Client: My target is an acetyl-CoA dehydrogenase-like C-terminal domain-containing protein from Betaproteobacteria: MARGIAALIAQTESALRACNDENASVFADRLSDARLAFLDVVKFVCANTKSVPNVVFSGSVPYLFLGGILVAGWQLGRSMLTALKCMAEGTDPDFMQSKIRIARFFAEHILTRTAGLRESILFGGTVVGEMPAELL

The starting minibinder has 84 residues: SEFLFAMQDDEYFVEMALDDDGNYVVFVMSKDGNFDIDAFVMDKDGNITYYDMGPYGEYYDPEEYERRKAMALRAIAIYRALNS

Folding the sequences together gives this model.
């Protein structure tokens, strides 16, 4: 699941970079950083979950939030692609510009949180329990 | 601008940030396999100043809008309680 979603996200990054648009390029960079941070954490979790059998832990809140942020960012990247297409067609351009701005806001202020969440998980001593299937 | 808060329940994942004008910018994503995401901008008085239906935007569903708005307001209320 995690690797399959990551491939779809990478396809969205490629589409954003193909737009030849500064907002899309900025978004793609932040989304790529978040995707790579998530993949590092998935690899760490897979390697370490069975090696800590008796740890009482409240589930990995940082891991759940990292996954949720990444999927939200992915969907906002798709929203930006839709908005760019609509603007090129002349469809509702003021509203579509607002969609682009709000997506870029997410990338700059929320997607960037994934780097810190990665650091917390890999180096903060956090132990990850079972994850909801929809986030993996 | 700064990230404030994230939360989730069985149906939604929510992220919230503060913009430079002091508005809450709240993103509500469904967990229903479509991962539709709505964005709300809400001022400090609780007024919605911007609303955006996710990347598909095919249908406006007023009942779903109200559920997502309620999640955004819940996130703001929780944040305020933790920081009051």
């Amino acid at each position: 699941m995690a690797r399959g979603i990551a491939a779809l996200i990478a396809q969205t990054e490629s589409a954003l970079r193909a737009c030849n648009d500064e907002n899309a390029s900025v978004f793609a960079d932040r989304l790529s950083d978040a995707r790579l941070a998530f993949l590092d954490v998935v690899k760490f979790v897979c390697a370490n979950t069975k090696s800590v059998p008796n740890v009482v832990f409240s589930g990995s809140v940082p891991y759940l939030f990292l996954g949720g942020i990444l999927v939200a960012g992915w969907q906002l990247g798709r929203s930006m692609l839709t908005a760019l297409k609509c603007m090129a067609e002349g469809t509702d351009p003021d509203f579509m510009q607002s969609k682009i701005r709000i997506a870029r806001f997410f990338a700059e202020h929320i997607l960037t949180r994934t780097a810190g969440l990665r650091e917390s998980i890999l180096f903060g001593g956090t132990v990850v329990g079972e994850m909801p299937a929809e986030l993996l | 601008s700064e990230f404030l808060f994230a939360m989730q329940d069985d149906e939604y994942f929510v992220e919230m940030a503060l913009d430079d004008d002091g508005n809450y910018v709240v993103f509500v994503m469904s967990k229903d396999g479509n991962f539709d995401i709505d964005a709300f901008v809400m001022d400090k008085d609780g007024n919605i100043t911007y609303y955006d239906m996710g990347p598909y935007g095919e249908y406006y569903d007023p009942e779903e809008y109200e559920r997502r708005k309620a999640m955004a307001l819940r996130a703001i209320a929780i944040y305020r309680a933790l920081n009051s």

How does it sit?

Consultant: Every structure and binding outcome here is computed rather than measured. The binder lays its strands across the target's helices. Binder Phe27 nestles among target Leu76, Ile102, Phe105, Phe106 and Ile110. Binder Phe13 covers target Phe65 and Gly68, while binder Met29 meets target Val71 and Ala72. Each design builds on the best so far, the parent, and only improvements carry forward.

Client: What does Phe27Met/Met53His do?

Consultant: Predicted affinity is far lower, and no reliable pose emerges. Strand 3 gives up the ring filling the target's hydrophobic patch, while the binder's loop Met53 only grazes target Lys99 in the parent. The ring is the likelier loss, though neither swap is isolated.

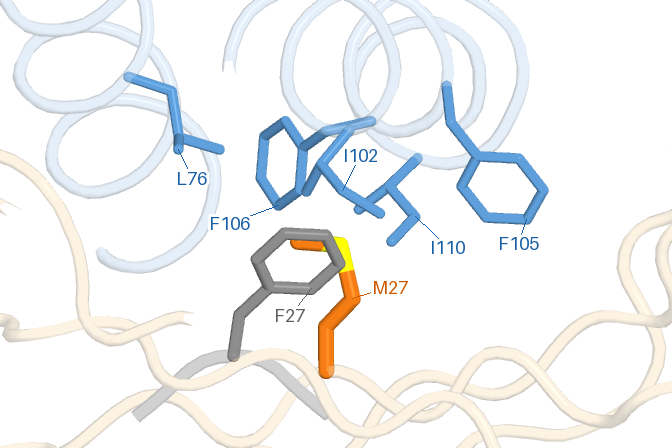
Phe27Met beside target Leu76, Ile102 and Phe106, with the old side chain gray, the new orange and target residues blue. Dashes in these pictures mark polar contacts in a single prediction; some don't hold up in repeat predictions, and the text doesn't count them.

Client: And Met29Trp/Tyr56Asp?

Consultant: It scores below the parent. On strand 3, tryptophan hydrogen-bonds to the backbone of target Gly68 and reaches Ile69 and Phe106, but the pose shifts and binder Phe27 leaves target Leu76. The loop aspartate loses tyrosine's hydrogen bond and packing with target Arg78. New contacts need not repay lost ones.

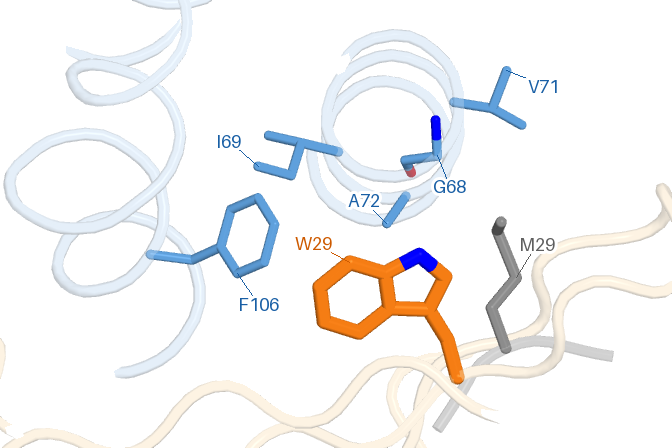
Met29Trp with target Gly68, Ile69, Val71, Ala72 and Phe106.

Client: What about Tyr50Arg, on strand 5?

Consultant: Predicted affinity is about unchanged, so the parent stays. Arginine abandons target Phe95, Ser98 and Ile102, and binder Asp52 loses its salt bridge to target Lys99. Binder Tyr51 takes over the vacated patch, which may compensate.

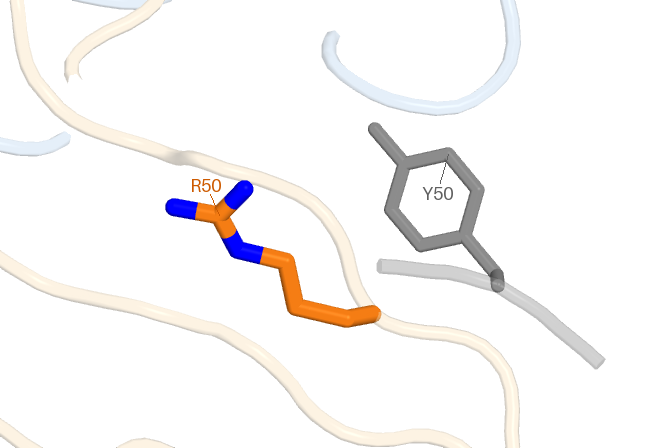
Tyr50Arg, with the old binder superimposed on the new pose.

Client: How does Phe3Trp/Val25Ile fare?

Consultant: This is expected to be a much weaker binder. The loop tryptophan only brushes target Arg113, where phenylalanine packs, while isoleucine on strand 3 retains target Phe105. Elsewhere, binder Ala6, Phe13 and Glu15 lose contacts with target Phe65, Gly68 and Ile69, respectively, suggesting that added bulk unsettles the sheet's fit.

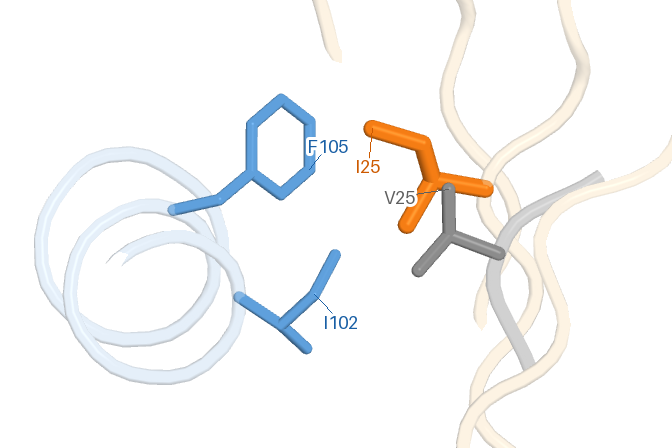
Val25Ile beside target Ile102 and Phe105.

Client: What happens with Phe13Asn/Phe27Leu?

Consultant: It scores far below the parent, with no dependable placement. Polar asparagine replaces the strand 2 ring covering target Phe65, and leucine offers the central patch less surface than phenylalanine. Either loss could be responsible.

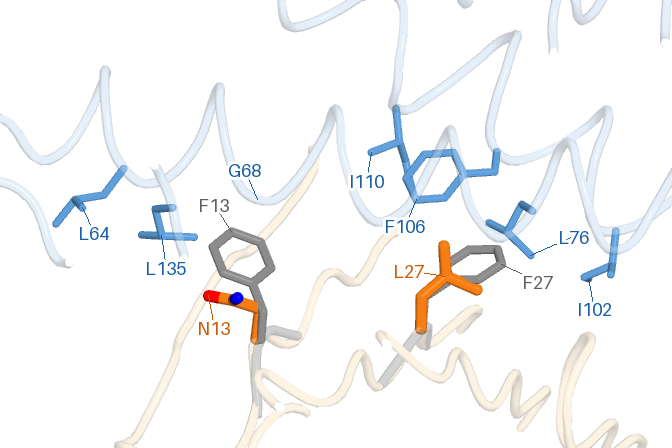
Phe13Asn/Phe27Leu overlaid on the earlier pose, near target Leu64, Gly68, Leu76 and Phe106.

Client: And Asp36Leu alone?

Consultant: The swap is computed to be highly unfavorable, leaving the pose uncertain. This loop aspartate has no stable target contact, so contacts do not explain it. It might shape the loop where binder Asn34 and Phe35 make backbone hydrogen bonds to target Gln75.

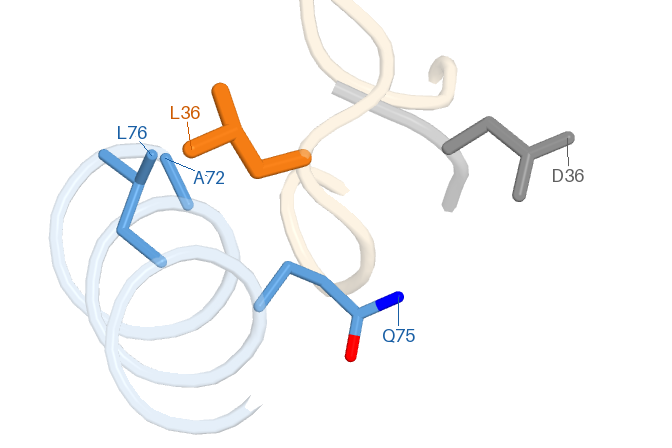
Asp36Leu overlaid on the earlier pose, with target Ala72, Gln75 and Leu76.

Client: What comes of Glu2Asp/Leu18Ile?

Consultant: Predicted affinity is higher, and this becomes the parent. Binder loop position 2 still has no lasting contact, and position 18 on strand 2 still skims target Phe105. Elsewhere, binder Leu4 replaces Phe3 against target Arg113, binder Ser1 disengages, and binder Tyr51 gains target Phe95 and Ser98. The pair's benefit appears indirect.

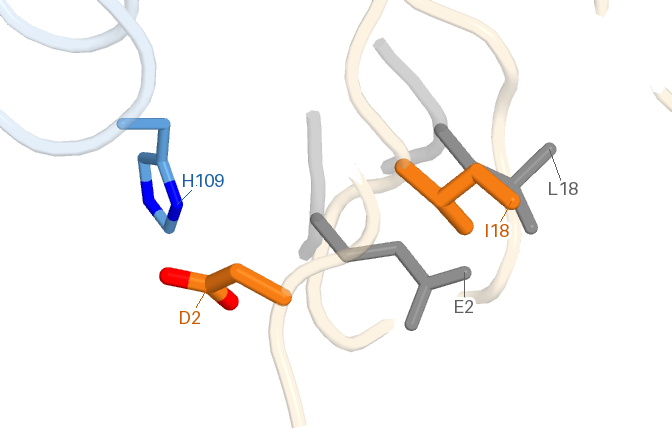
Glu2Asp/Leu18Ile with target His109.

Client: How about Glu15Gly, on strand 2?

Consultant: It scores far below the new parent. Glutamate rests against target Ile69 and Ile110, whereas glycine hardly reaches Ile110, and binder Phe35 loses its hydrogen bond to target Gln75. Charged side chains also pack through their carbons; glycine removes those and may loosen the strand.

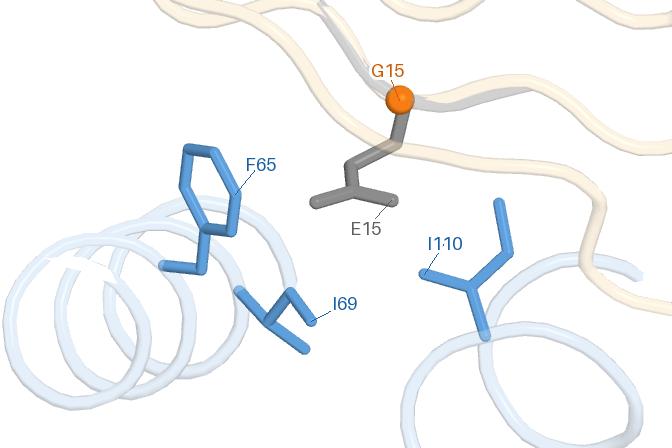
Glu15Gly with target Phe65, Ile69 and Ile110.

Client: And Gly57Asp/Arg68Ala?

Consultant: A much weaker binder is expected. Neither the loop position, 57, nor the helix position, 68, holds onto the target before or after. The contacts offer no explanation, though the binder's own fold might suffer.

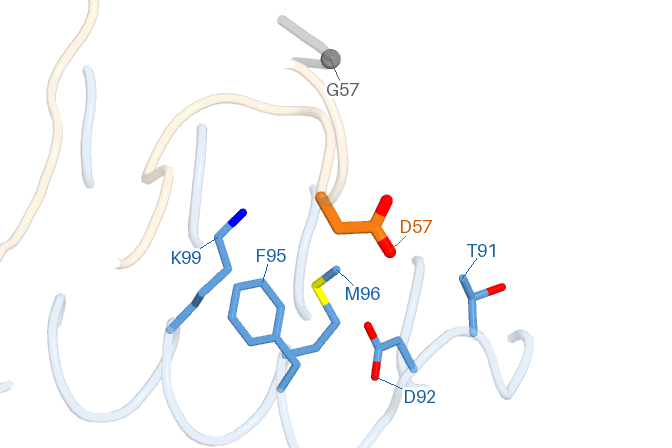
Gly57Asp near target Asp92, Phe95 and Lys99, with the old binder superimposed on the new pose.

Client: What does Phe27Leu/Met29Ile give?

Consultant: Far lower predicted affinity, without a trustworthy pose. Strand 3 loses both its central ring and the flexible methionine lying on target Val71 and Ala72. Every design so far that replaces binder Phe27 loses a clear pose, implicating the ring, although each includes another swap.

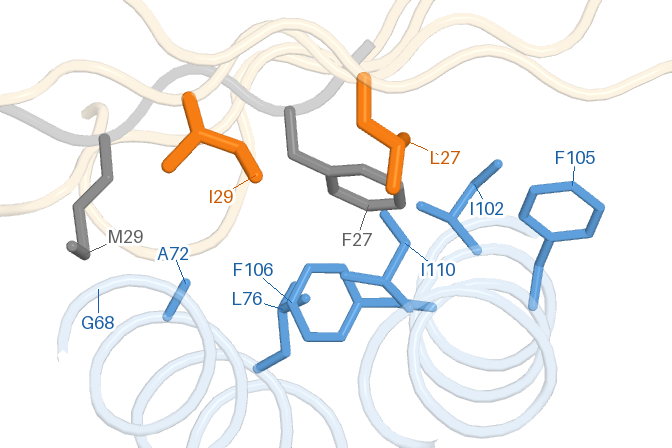
Phe27Leu/Met29Ile with target Ala72, Leu76, Phe105 and Phe106.

Client: What about Leu4Tyr, on strand 1?

Consultant: This is computed to be favorable and carries forward. Like leucine, tyrosine lies against target Ile110 and Arg113. Binder Asp2 now forms a salt bridge with that arginine, and binder Glu15 reaches target Phe106. Aromatic rings suit arginine's flat charged group, so tyrosine may steady this edge.

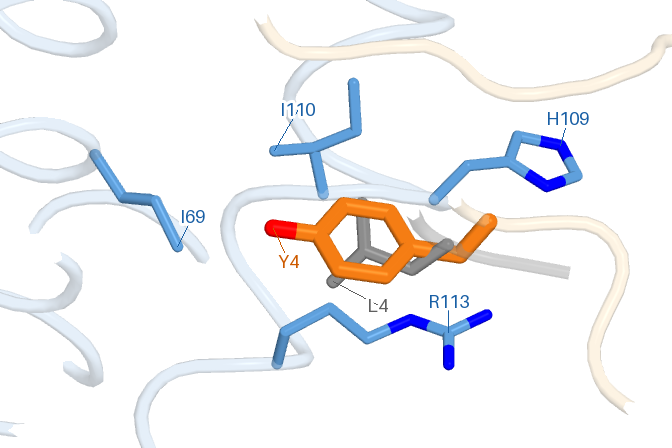
Leu4Tyr with target Ile69, His109, Ile110 and Arg113.

Client: And Ile18Val/Tyr56Phe?

Consultant: It scores about level with the parent and is not kept. Before and after, binder position 18 only grazes target Phe105, and loop position 56 grazes target Arg78. The removed methyl and hydroxyl seem to matter little here.

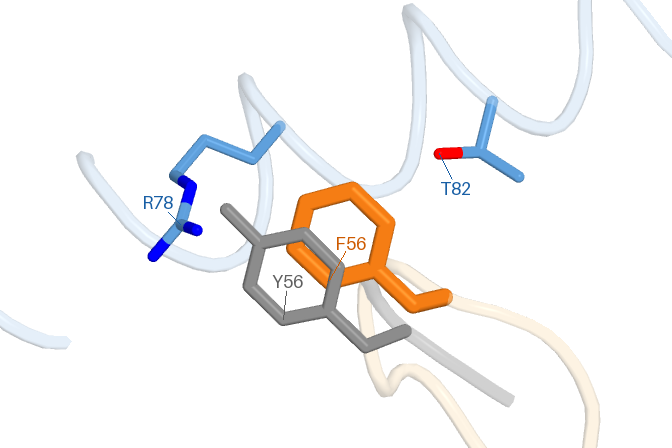
Tyr56Phe beside target Arg78 and Thr82.

Client: How does Ala6Val/Met29Val compare?

Consultant: Predicted affinity is much lower. Binder position 6 on strand 1 keeps target Phe65, but valine at 29 loses target Val71 and scarcely reaches Ala72. The salt bridge to target Arg113 also disappears. Valine is plausibly too short at 29, though its partner swap may contribute.

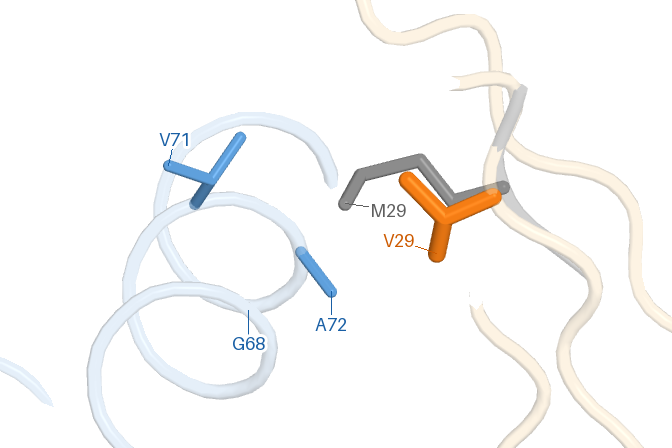
Met29Val with target Gly68, Val71 and Ala72.

Client: What of Gln8Ile?

Consultant: It is computed to be roughly neutral, so glutamine stays. Both side chains meet target Phe65 from strand 1, and greater hydrophobicity brings no apparent advantage.

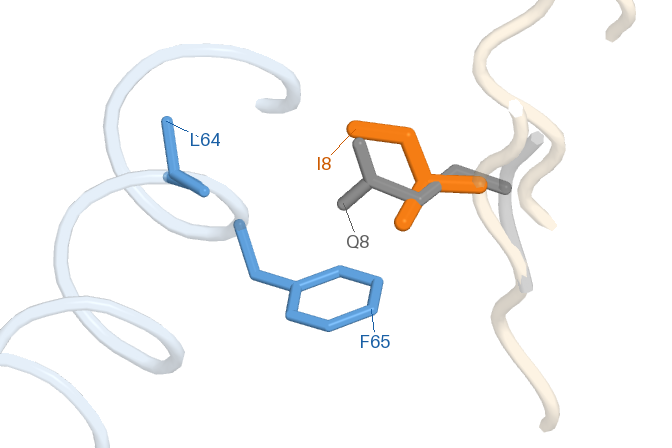
Gln8Ile beside target Leu64 and Phe65.

Client: And Phe3Asp/Ser30Ala?

Consultant: This is expected to be a stronger binder and becomes the parent. Neither position engages the target steadily before or after, so contacts leave the gain unexplained. Aspartate might suit an exposed loop, or alanine might help strand 3 settle.

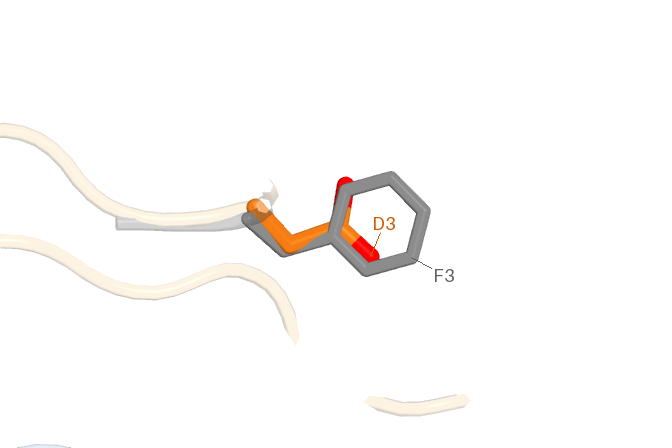
Phe3Asp, with no target residue near enough to show.

Client: What does Ala17Leu/Glu58Asp do?

Consultant: It scores below the parent and is dropped. Leucine on strand 2 keeps alanine's contacts with target Phe105 and Ile110 and adds His109, while binder loop position 58 stays unengaged. Crowding at 17 is possible, but the swaps are not separated.

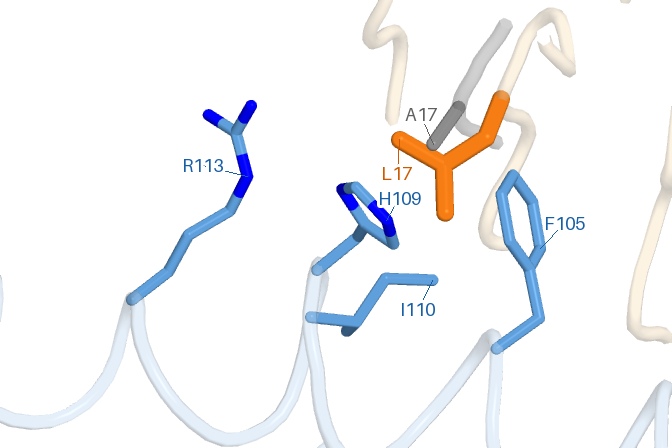
Ala17Leu with target Phe105, His109, Ile110 and Arg113.

Client: Which design is best overall?

Consultant: The one carrying Glu2Asp/Phe3Asp/Leu4Tyr/Leu18Ile/Ser30Ala, with a confidently modelled interface and far higher predicted affinity than the start: SDDYFAMQDDEYFVEMAIDDDGNYVVFVMAKDGNFDIDAFVMDKDGNITYYDMGPYGEYYDPEEYERRKAMALRAIAIYRALNS

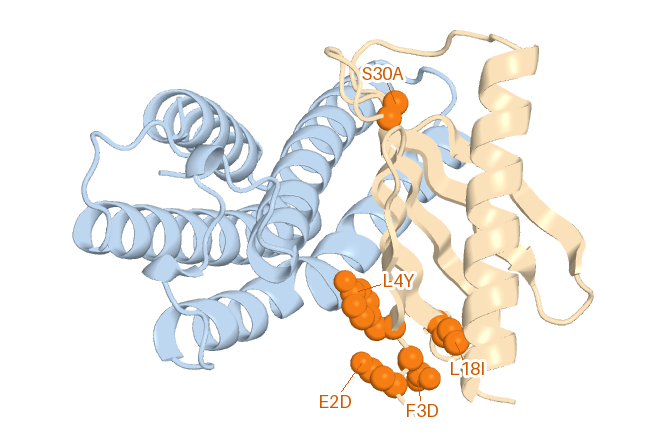
The final complex, with the target pale blue, the binder pale orange and side chains that differ from the start as orange spheres.

Client: So what does this target want from a binder?

Consultant: The predictions favor a closely fitted, largely hydrophobic sheet. On the binder, that means aromatic Phe27 in the central patch, Phe13 over target Phe65, and a strand 5 tyrosine against target Phe95 and Ile102. Long, flexible Met29 and Glu15 supply reach, while Ala17 probably does best staying small.

At the edges, they favor binder Tyr4 and acidic Asp2 around target Arg113, with the backbone hydrogen bonds to target Gln75 preserved. Binder positions 8, 18 and 56 tolerate some variation.

They argue against glycine at binder position 15 and leucine at 36. Less directly, through paired swaps, they discourage losing the central rings, putting bulky or branched residues at 29, and assuming that a position without target contacts is free to change.